Antibody mutations at a helical site on a nucleotidyltransferase

How does an antibody grip a surface built mostly from helices, where oily side chains sit among charged and polar ones and much of the backbone is already hydrogen bonded? That is the problem posed by our target, a bacterial polymerase beta nucleotidyltransferase domain-containing protein. The structures and binding outcomes here are all predictions, with no measurements behind them.

The target sequence: MTMPNMPTLASELVQQIVDLVVQTCDPEKIVLFGSRARGTNKPDSDIDLFVVVKEASEPEWERSRPIDEALWPLRIPVDTQVVVRTPAEIEEWKGASLALETKALREGKVLYERQR

The starting antibody Fv: VH: EVQLVQSGAEVKKPGSSVKVSCKASGYTFTTYHISWVRQAPGQGLEWMGVILPSLGNTNYAQKFQGRVTITADESTSTAYMELSSLRSEDTAVYYCARLDYRRGYVLDYWGQGTLVTVSS VL: NFMLTQPHSVSESPGKTVTISCTRSSGSIDSRSLQWYQQRPGSAPTTVIYEGSKRPSGVPDRFSGSIDSSSNSASLTISGLKTEDEADYYCQSLDRDSYVWVFGGGTKLTVL

Backbone model:
Amino acid sequence: MTMPNMPTLASELVQQIVDLVVQTCDPEKIVLFGSRARGTNKPDSDIDLFVVVKEASEPEWERSRPIDEALWPLRIPVDTQVVVRTPAEIEEWKGASLALETKALREGKVLYERQR
Amino acid sequence: EVQLVQSGAEVKKPGSSVKVSCKASGYTFTTYHISWVRQAPGQGLEWMGVILPSLGNTNYAQKFQGRVTITADESTSTAYMELSSLRSEDTAVYYCARLDYRRGYVLDYWGQGTLVTVSS
Amino acid sequence: NFMLTQPHSVSESPGKTVTISCTRSSGSIDSRSLQWYQQRPGSAPTTVIYEGSKRPSGVPDRFSGSIDSSSNSASLTISGLKTEDEADYYCQSLDRDSYVWVFGGGTKLTVL
Repeated sequence: MTMPNMPTLASELVQQIVDLVVQTCDPEKIVLFGSRARGTNKPDSDIDLFVVVKEASEPEWERSRPIDEALWPLRIPVDTQVVVRTPAEIEEWKGASLALETKALREGKVLYERQR
Repeated sequence: EVQLVQSGAEVKKPGSSVKVSCKASGYTFTTYHISWVRQAPGQGLEWMGVILPSLGNTNYAQKFQGRVTITADESTSTAYMELSSLRSEDTAVYYCARLDYRRGYVLDYWGQGTLVTVSS
Repeated sequence: NFMLTQPHSVSESPGKTVTISCTRSSGSIDSRSLQWYQQRPGSAPTTVIYEGSKRPSGVPDRFSGSIDSSSNSASLTISGLKTEDEADYYCQSLDRDSYVWVFGGGTKLTVL
């Protein structure tokens, strides 16, 4: 729980899932977006994470599978939506106002960023 | 060598509890689930529950819901299974096993087993 | 929940081939989470097949697994049987709707 504006049990779960993502795919950055980032969420709202990885070989829709598969057996009471992109893919959509990449990076809250 | 080393055999009276430990080594403890599976004498394998140590979240088989508690201590790389309100039917070998969700949720490494005998 | 049904026992001579079946009672058999375990007397189980047909490192290629969708079953095939193959064999799969790990009842393999 490193986000000062989320002092609830749901905030602890978000941080635990962020830690799982870090352990699973060693990302460059993780950004919270959606209702939890806007502060309009309810306790059972989805957890929406935008994850930046240095490189990826899988199609974009398969990249969250390791995270989803790790969470599945635990029957966590909220849905998680993990979107994984590379810097090249982010650059491709740079400036497109409706693109998920642009929206998440502009409006989201950074939860993790790799230190050099 | 991935290893799961369990605590020793126990003899228990009906109505008591048992807590079995499972010490993991040779891999990153927090990134794999630990499942507990038991086997009564002469019987088959029976799944009890699962934990992901990094989150601490668990899921239990319905049969054991309310009697089983699975925990993990990241600092010692040790998982625990506690079964309460023991009955003679709980006499079994209790195994911990590492779950690899990336490989079909296979139980790829097993502890040596812990015999728990419940006798009146 | 579904059940996985295995024969109670099978037997065969050294050098021959045996096949152990595992039939799922309801819903479609799913190779993505179907495993076979070997358990020798007094020992913990070990994996011989995962994801329906894949062998872990160290498992001889005379162990093979397959799925038959038409009979809703999985099979473990052991060719070139050796006396050390005498063991109990369990299939196992996941019930993804109920979050349950289901084991078959086990098959005792005797090598005569």

HC and LC mark the antibody's heavy and light chains, each numbered sequentially. We compare every variant with the parent sequence, meaning the best design so far.

Basically, HC S54L pushes predicted binding sharply downward. HC Ser54, in CDR-H2, has no steady partner on the target, and with leucine the complex cannot be placed reliably, so the contacts offer no explanation.

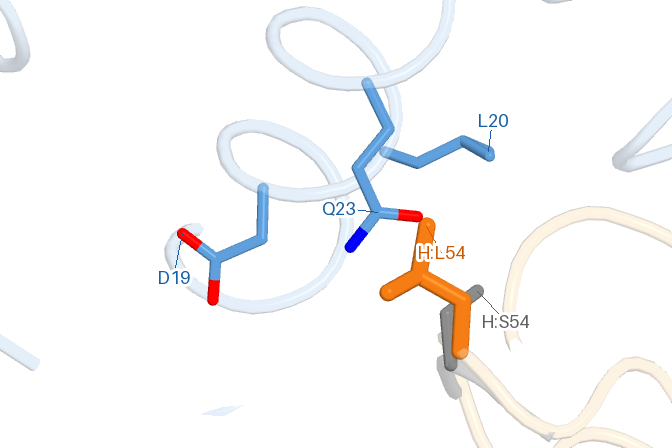
HC S54L is overlaid on the parent pose, with the old side chain gray, the new one orange, and target Asp19, Leu20 and Gln23 blue. Throughout, dashed lines are the polar contacts of just the one model drawn; the description keeps to bonds found in a majority of the models.

Should HC Y105G be adopted, we expect the target to be held far more weakly. This CDR-H3 tyrosine hydrogen bonds to the backbone of target Glu69 and lies against Glu69, Trp72 and Pro73. Glycine has neither ring nor hydroxyl, which may be why no dependable pose emerges.

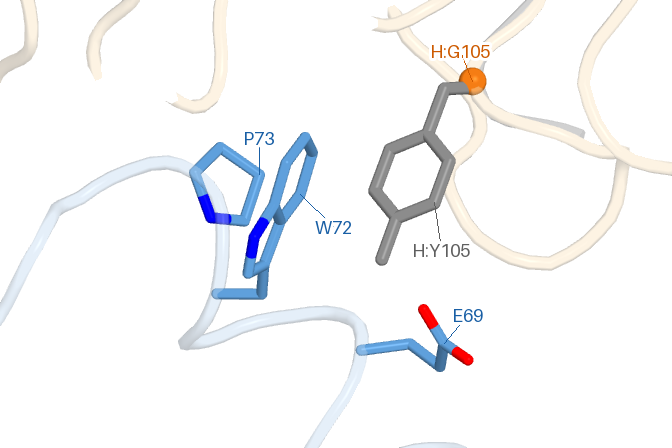
HC Y105G is overlaid on the parent pose beside target Glu69, Trp72 and Pro73.

With LC L94P, predicted binding is better than that of the parent sequence. Both residues touch target Trp72 from CDR-L3, but now the LC Arg96 backbone hydrogen bonds to that tryptophan, while HC His33 reaches target Leu74 and HC Val50 meets target Pro73. Proline may hold the loop in a helpful shape. We carry it forward.

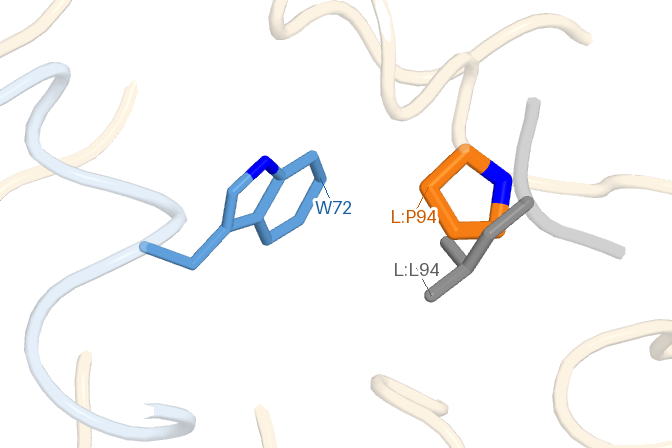
LC L94P appears with target Trp72.

When HC H33L is introduced, modelled binding declines. In CDR-H1, histidine hydrogen bonds to the backbone of target Ala70 and touches Ala70, Pro73 and Leu74. Leucine keeps only Leu74, and HC Val50 loses target Pro73, suggesting that a polar ring suits this spot better. Histidine stays.

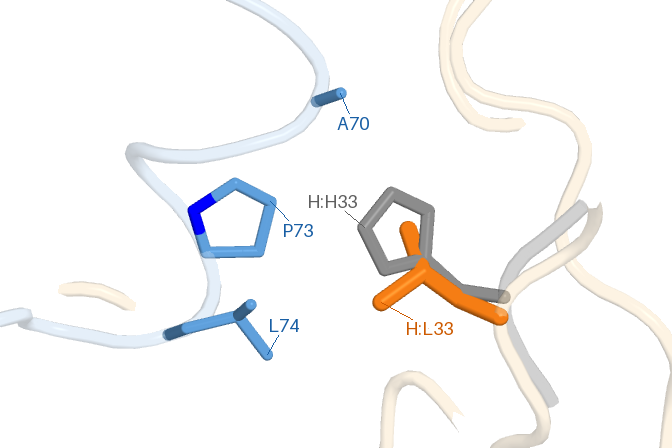
HC H33L appears with target Ala70, Pro73 and Leu74.

Together, HC N57Y and LC W101M push predicted binding far downward. In the parent sequence, HC Asn57 in CDR-H2 touches target Leu74, and LC Trp101 in CDR-L3 rests on target Trp72 and Pro73. The variant's placement is uncertain, and we cannot divide the blame.

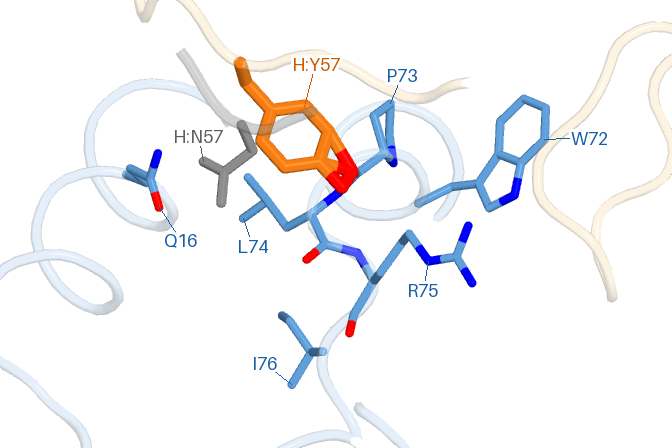
HC N57Y appears with target Gln16, Trp72, Pro73, Leu74, Arg75 and Ile76.

Should we adopt HC N59W, the modelled hold on the target is much weaker. This CDR-H2 asparagine hydrogen bonds to the backbone of target Pro73 and contacts Leu74 and Arg75. Tryptophan yields no trustworthy pose, perhaps because its bulk cannot fit where the small amide does.

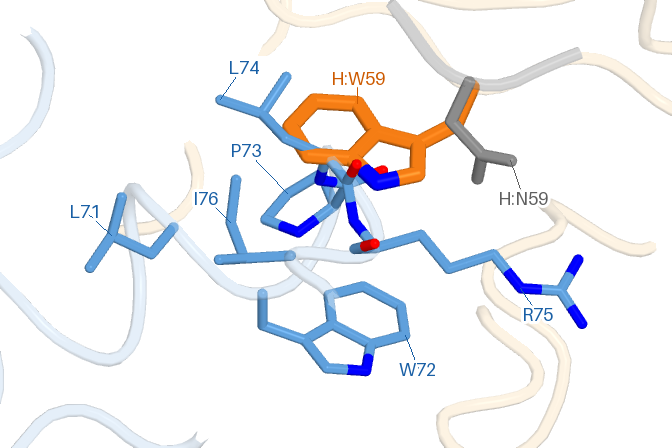
HC N59W is overlaid on the parent pose beside target Leu71 through Ile76.

For HC S54L with LC W101F, computed binding is better than that of the parent sequence. HC Ser54, which by now hydrogen bonds to target Gln23, gives way to a leucine lying against target Asp19 and Leu20. LC Phe101 keeps the tryptophan's contacts with target Trp72 and Pro73. Remember that HC S54L alone fared badly in the starting design, so its effect seems to depend on context. We carry both forward, crediting neither alone.

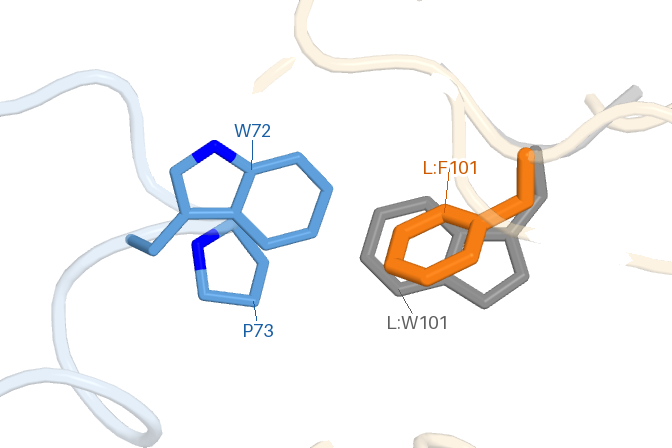
LC W101F appears with target Trp72 and Pro73.

When HC N57I enters this new parent sequence, predicted binding declines steeply. Asparagine here touches target Leu74 and Ile76, whereas isoleucine leaves the pose unresolved. An oily residue looks reasonable beside those partners, but branching so near the backbone may spoil the fit.

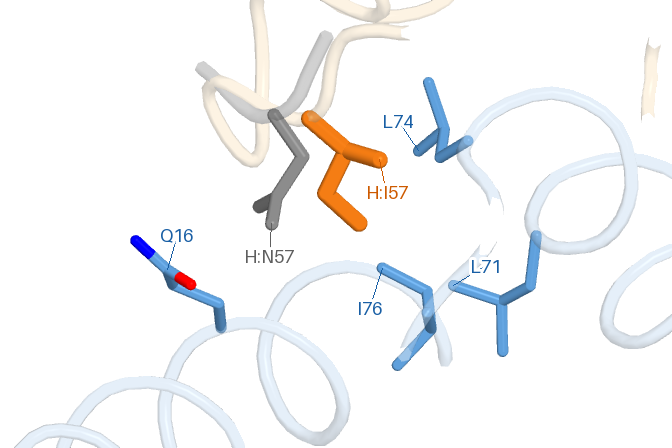
HC N57I is overlaid on the parent pose beside target Gln16, Leu71, Leu74 and Ile76.

Basically, HC T31N with HC H33Y pushes computed binding a long way down. In CDR-H1, asparagine retains threonine's contact with target Gln23. Tyrosine keeps the hydrogen bond to target Ala70 but no longer nestles against that residue. Elsewhere, HC Tyr101 gains a hydrogen bond to target Thr24, HC Leu55 loses one to target Gln16, and LC Arg32 approaches the likewise positive target Arg65. That rearrangement may be costly, though neither mutation is isolated.

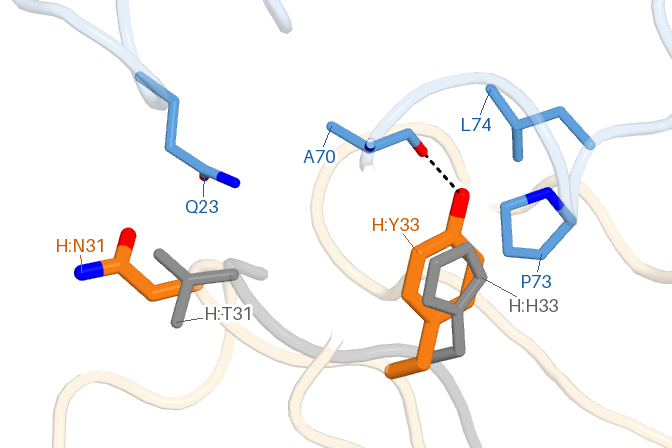
HC H33Y and HC T31N appear with target Gln23, Ala70, Pro73 and Leu74.

Should HC H33L and LC F101W be adopted, we expect a far weaker hold. Leucine again gives up target Ala70 and Pro73, while tryptophan touches the same residues as phenylalanine. HC Val50 also loses target Pro73, and HC Asn59 loses target Leu74. The drop exceeds that for HC H33L alone, hinting that LC Phe101 helps, although the parent sequences differ.

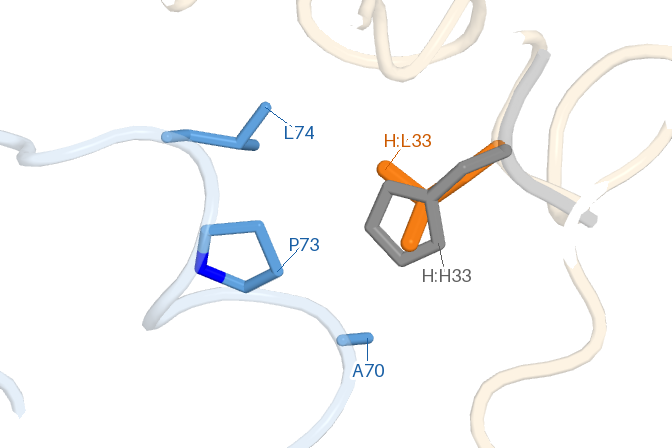
HC H33L appears with target Ala70, Pro73 and Leu74.

With HC Y101I, predicted binding is far worse than that of the parent sequence. This CDR-H3 tyrosine spans target Pro66, Glu69 and Ala70. Isoleucine misses Pro66, so a broad ring probably covers this stretch of helix better.

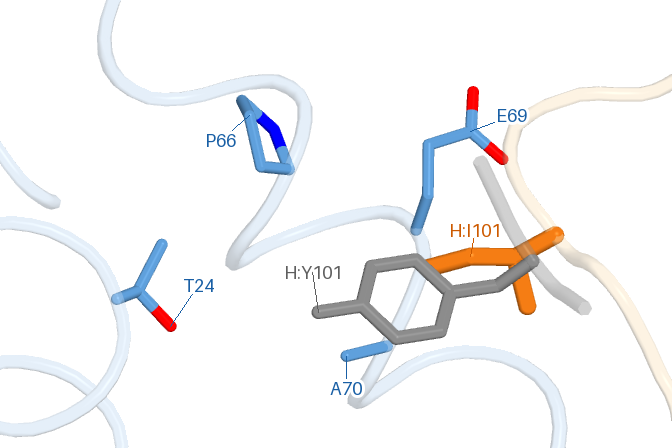
HC Y101I appears with target Thr24, Pro66, Glu69 and Ala70.

When HC N57Y and LC F101V are introduced, modelled binding falls sharply. The asparagine touches target Leu74 and Ile76, and the phenylalanine covers target Trp72 and Pro73, but their replacements cannot be positioned with confidence. Added bulk at the first site, a missing ring at the second, or both could be responsible.

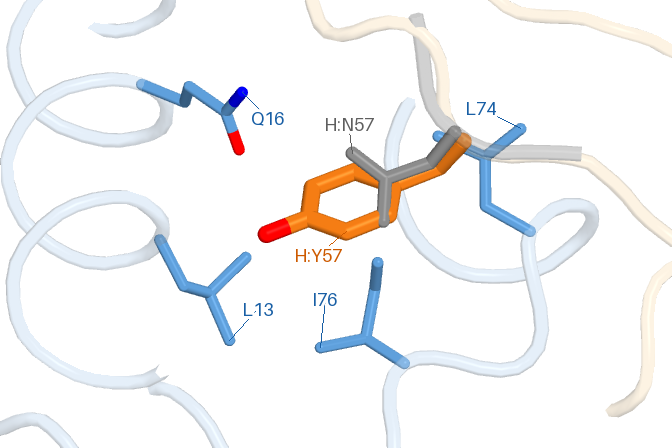
HC N57Y is overlaid on the parent pose beside target Leu13, Gln16, Leu74 and Ile76.

Basically, HC N57M pushes predicted binding upward. Methionine keeps target Leu74 and Ile76 and also reaches Gln16. The HC Thr30 backbone gains a hydrogen bond to target Gln23, although HC His33 loses target Leu74. A flexible, unbranched chain plausibly fits where isoleucine does not. We carry it forward.

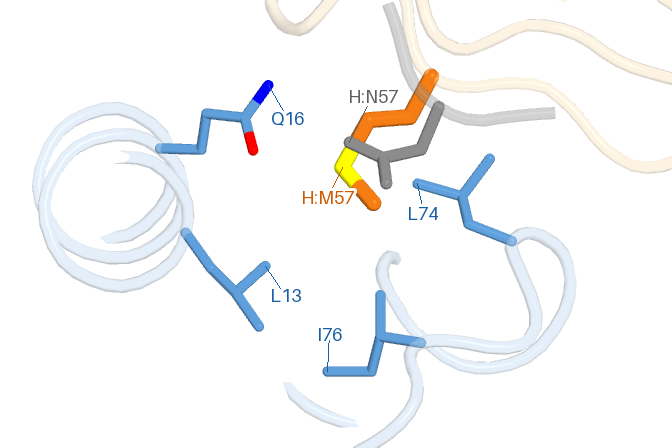
HC N57M appears with target Leu13, Gln16, Leu74 and Ile76.

Should HC N59W be adopted on this background, we expect the target to be held far more weakly. Asparagine still bonds to the backbone of target Pro73 and touches Leu74, and tryptophan again gives no convincing pose. The nearby methionine apparently makes it no easier to accommodate.

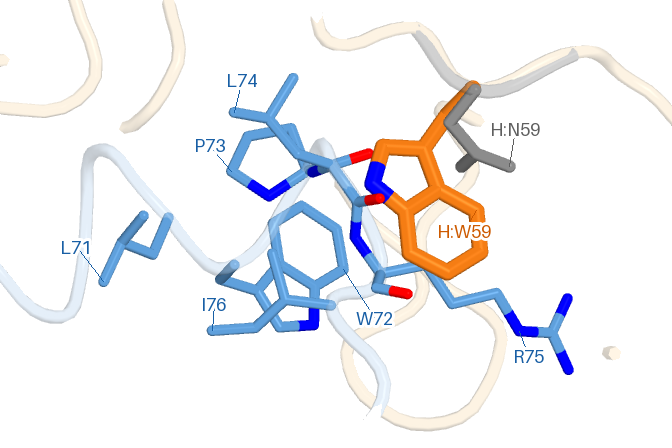
HC N59W is overlaid on the parent pose beside target Leu71 through Ile76.

For HC L55H, computed binding is about equal to that of the parent sequence. This CDR-H2 position stays against target Gln16 but trades its backbone hydrogen bond there for a histidine bond to target Asp19. Neighbours gain contacts while HC Met57 loses target Ile76, so the changes may cancel. Leucine stays.

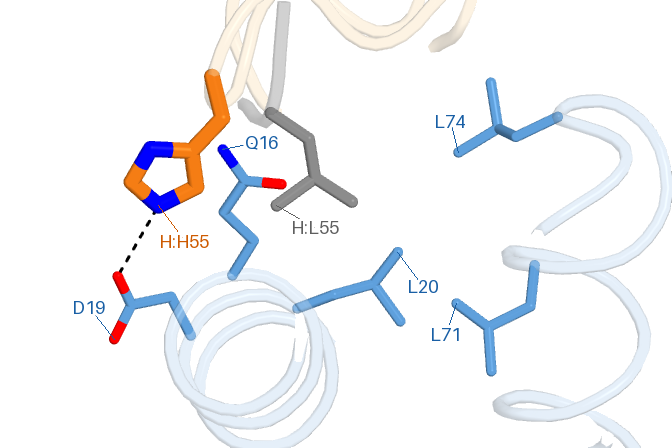
HC L55H appears with target Gln16, Asp19, Leu20, Leu71 and Leu74.

The best design therefore carries HC S54L, HC N57M, LC L94P and LC W101F, and is predicted to bind far better than the start.

Its sequence: VH: EVQLVQSGAEVKKPGSSVKVSCKASGYTFTTYHISWVRQAPGQGLEWMGVILPLLGMTNYAQKFQGRVTITADESTSTAYMELSSLRSEDTAVYYCARLDYRRGYVLDYWGQGTLVTVSS VL: NFMLTQPHSVSESPGKTVTISCTRSSGSIDSRSLQWYQQRPGSAPTTVIYEGSKRPSGVPDRFSGSIDSSSNSASLTISGLKTEDEADYYCQSPDRDSYVFVFGGGTKLTVL

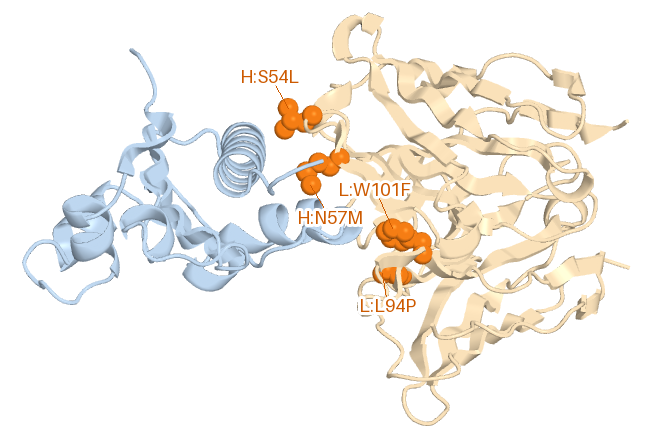
The final complex shows the target in pale blue, the antibody in pale orange, and the changed side chains as orange spheres.

So what does this target want? The predictions favor hydrogen bonds to its backbone at Glu69, Ala70 and Pro73, supplied by HC Tyr105, His33 and Asn59 respectively. They favor rings around target Trp72, from HC Tyr105 and LC Pro94, Tyr99 and Phe101, with HC Tyr101 reaching target Pro66. Beside target Leu74 and Ile76 they prefer flexible HC Met57, while HC Leu54 against target Leu20 is supported only alongside the light chain mutations. They argue against stripping the ring from HC Tyr101 or Tyr105, and against leucine at HC 33, isoleucine at HC 57 and tryptophan at HC 59.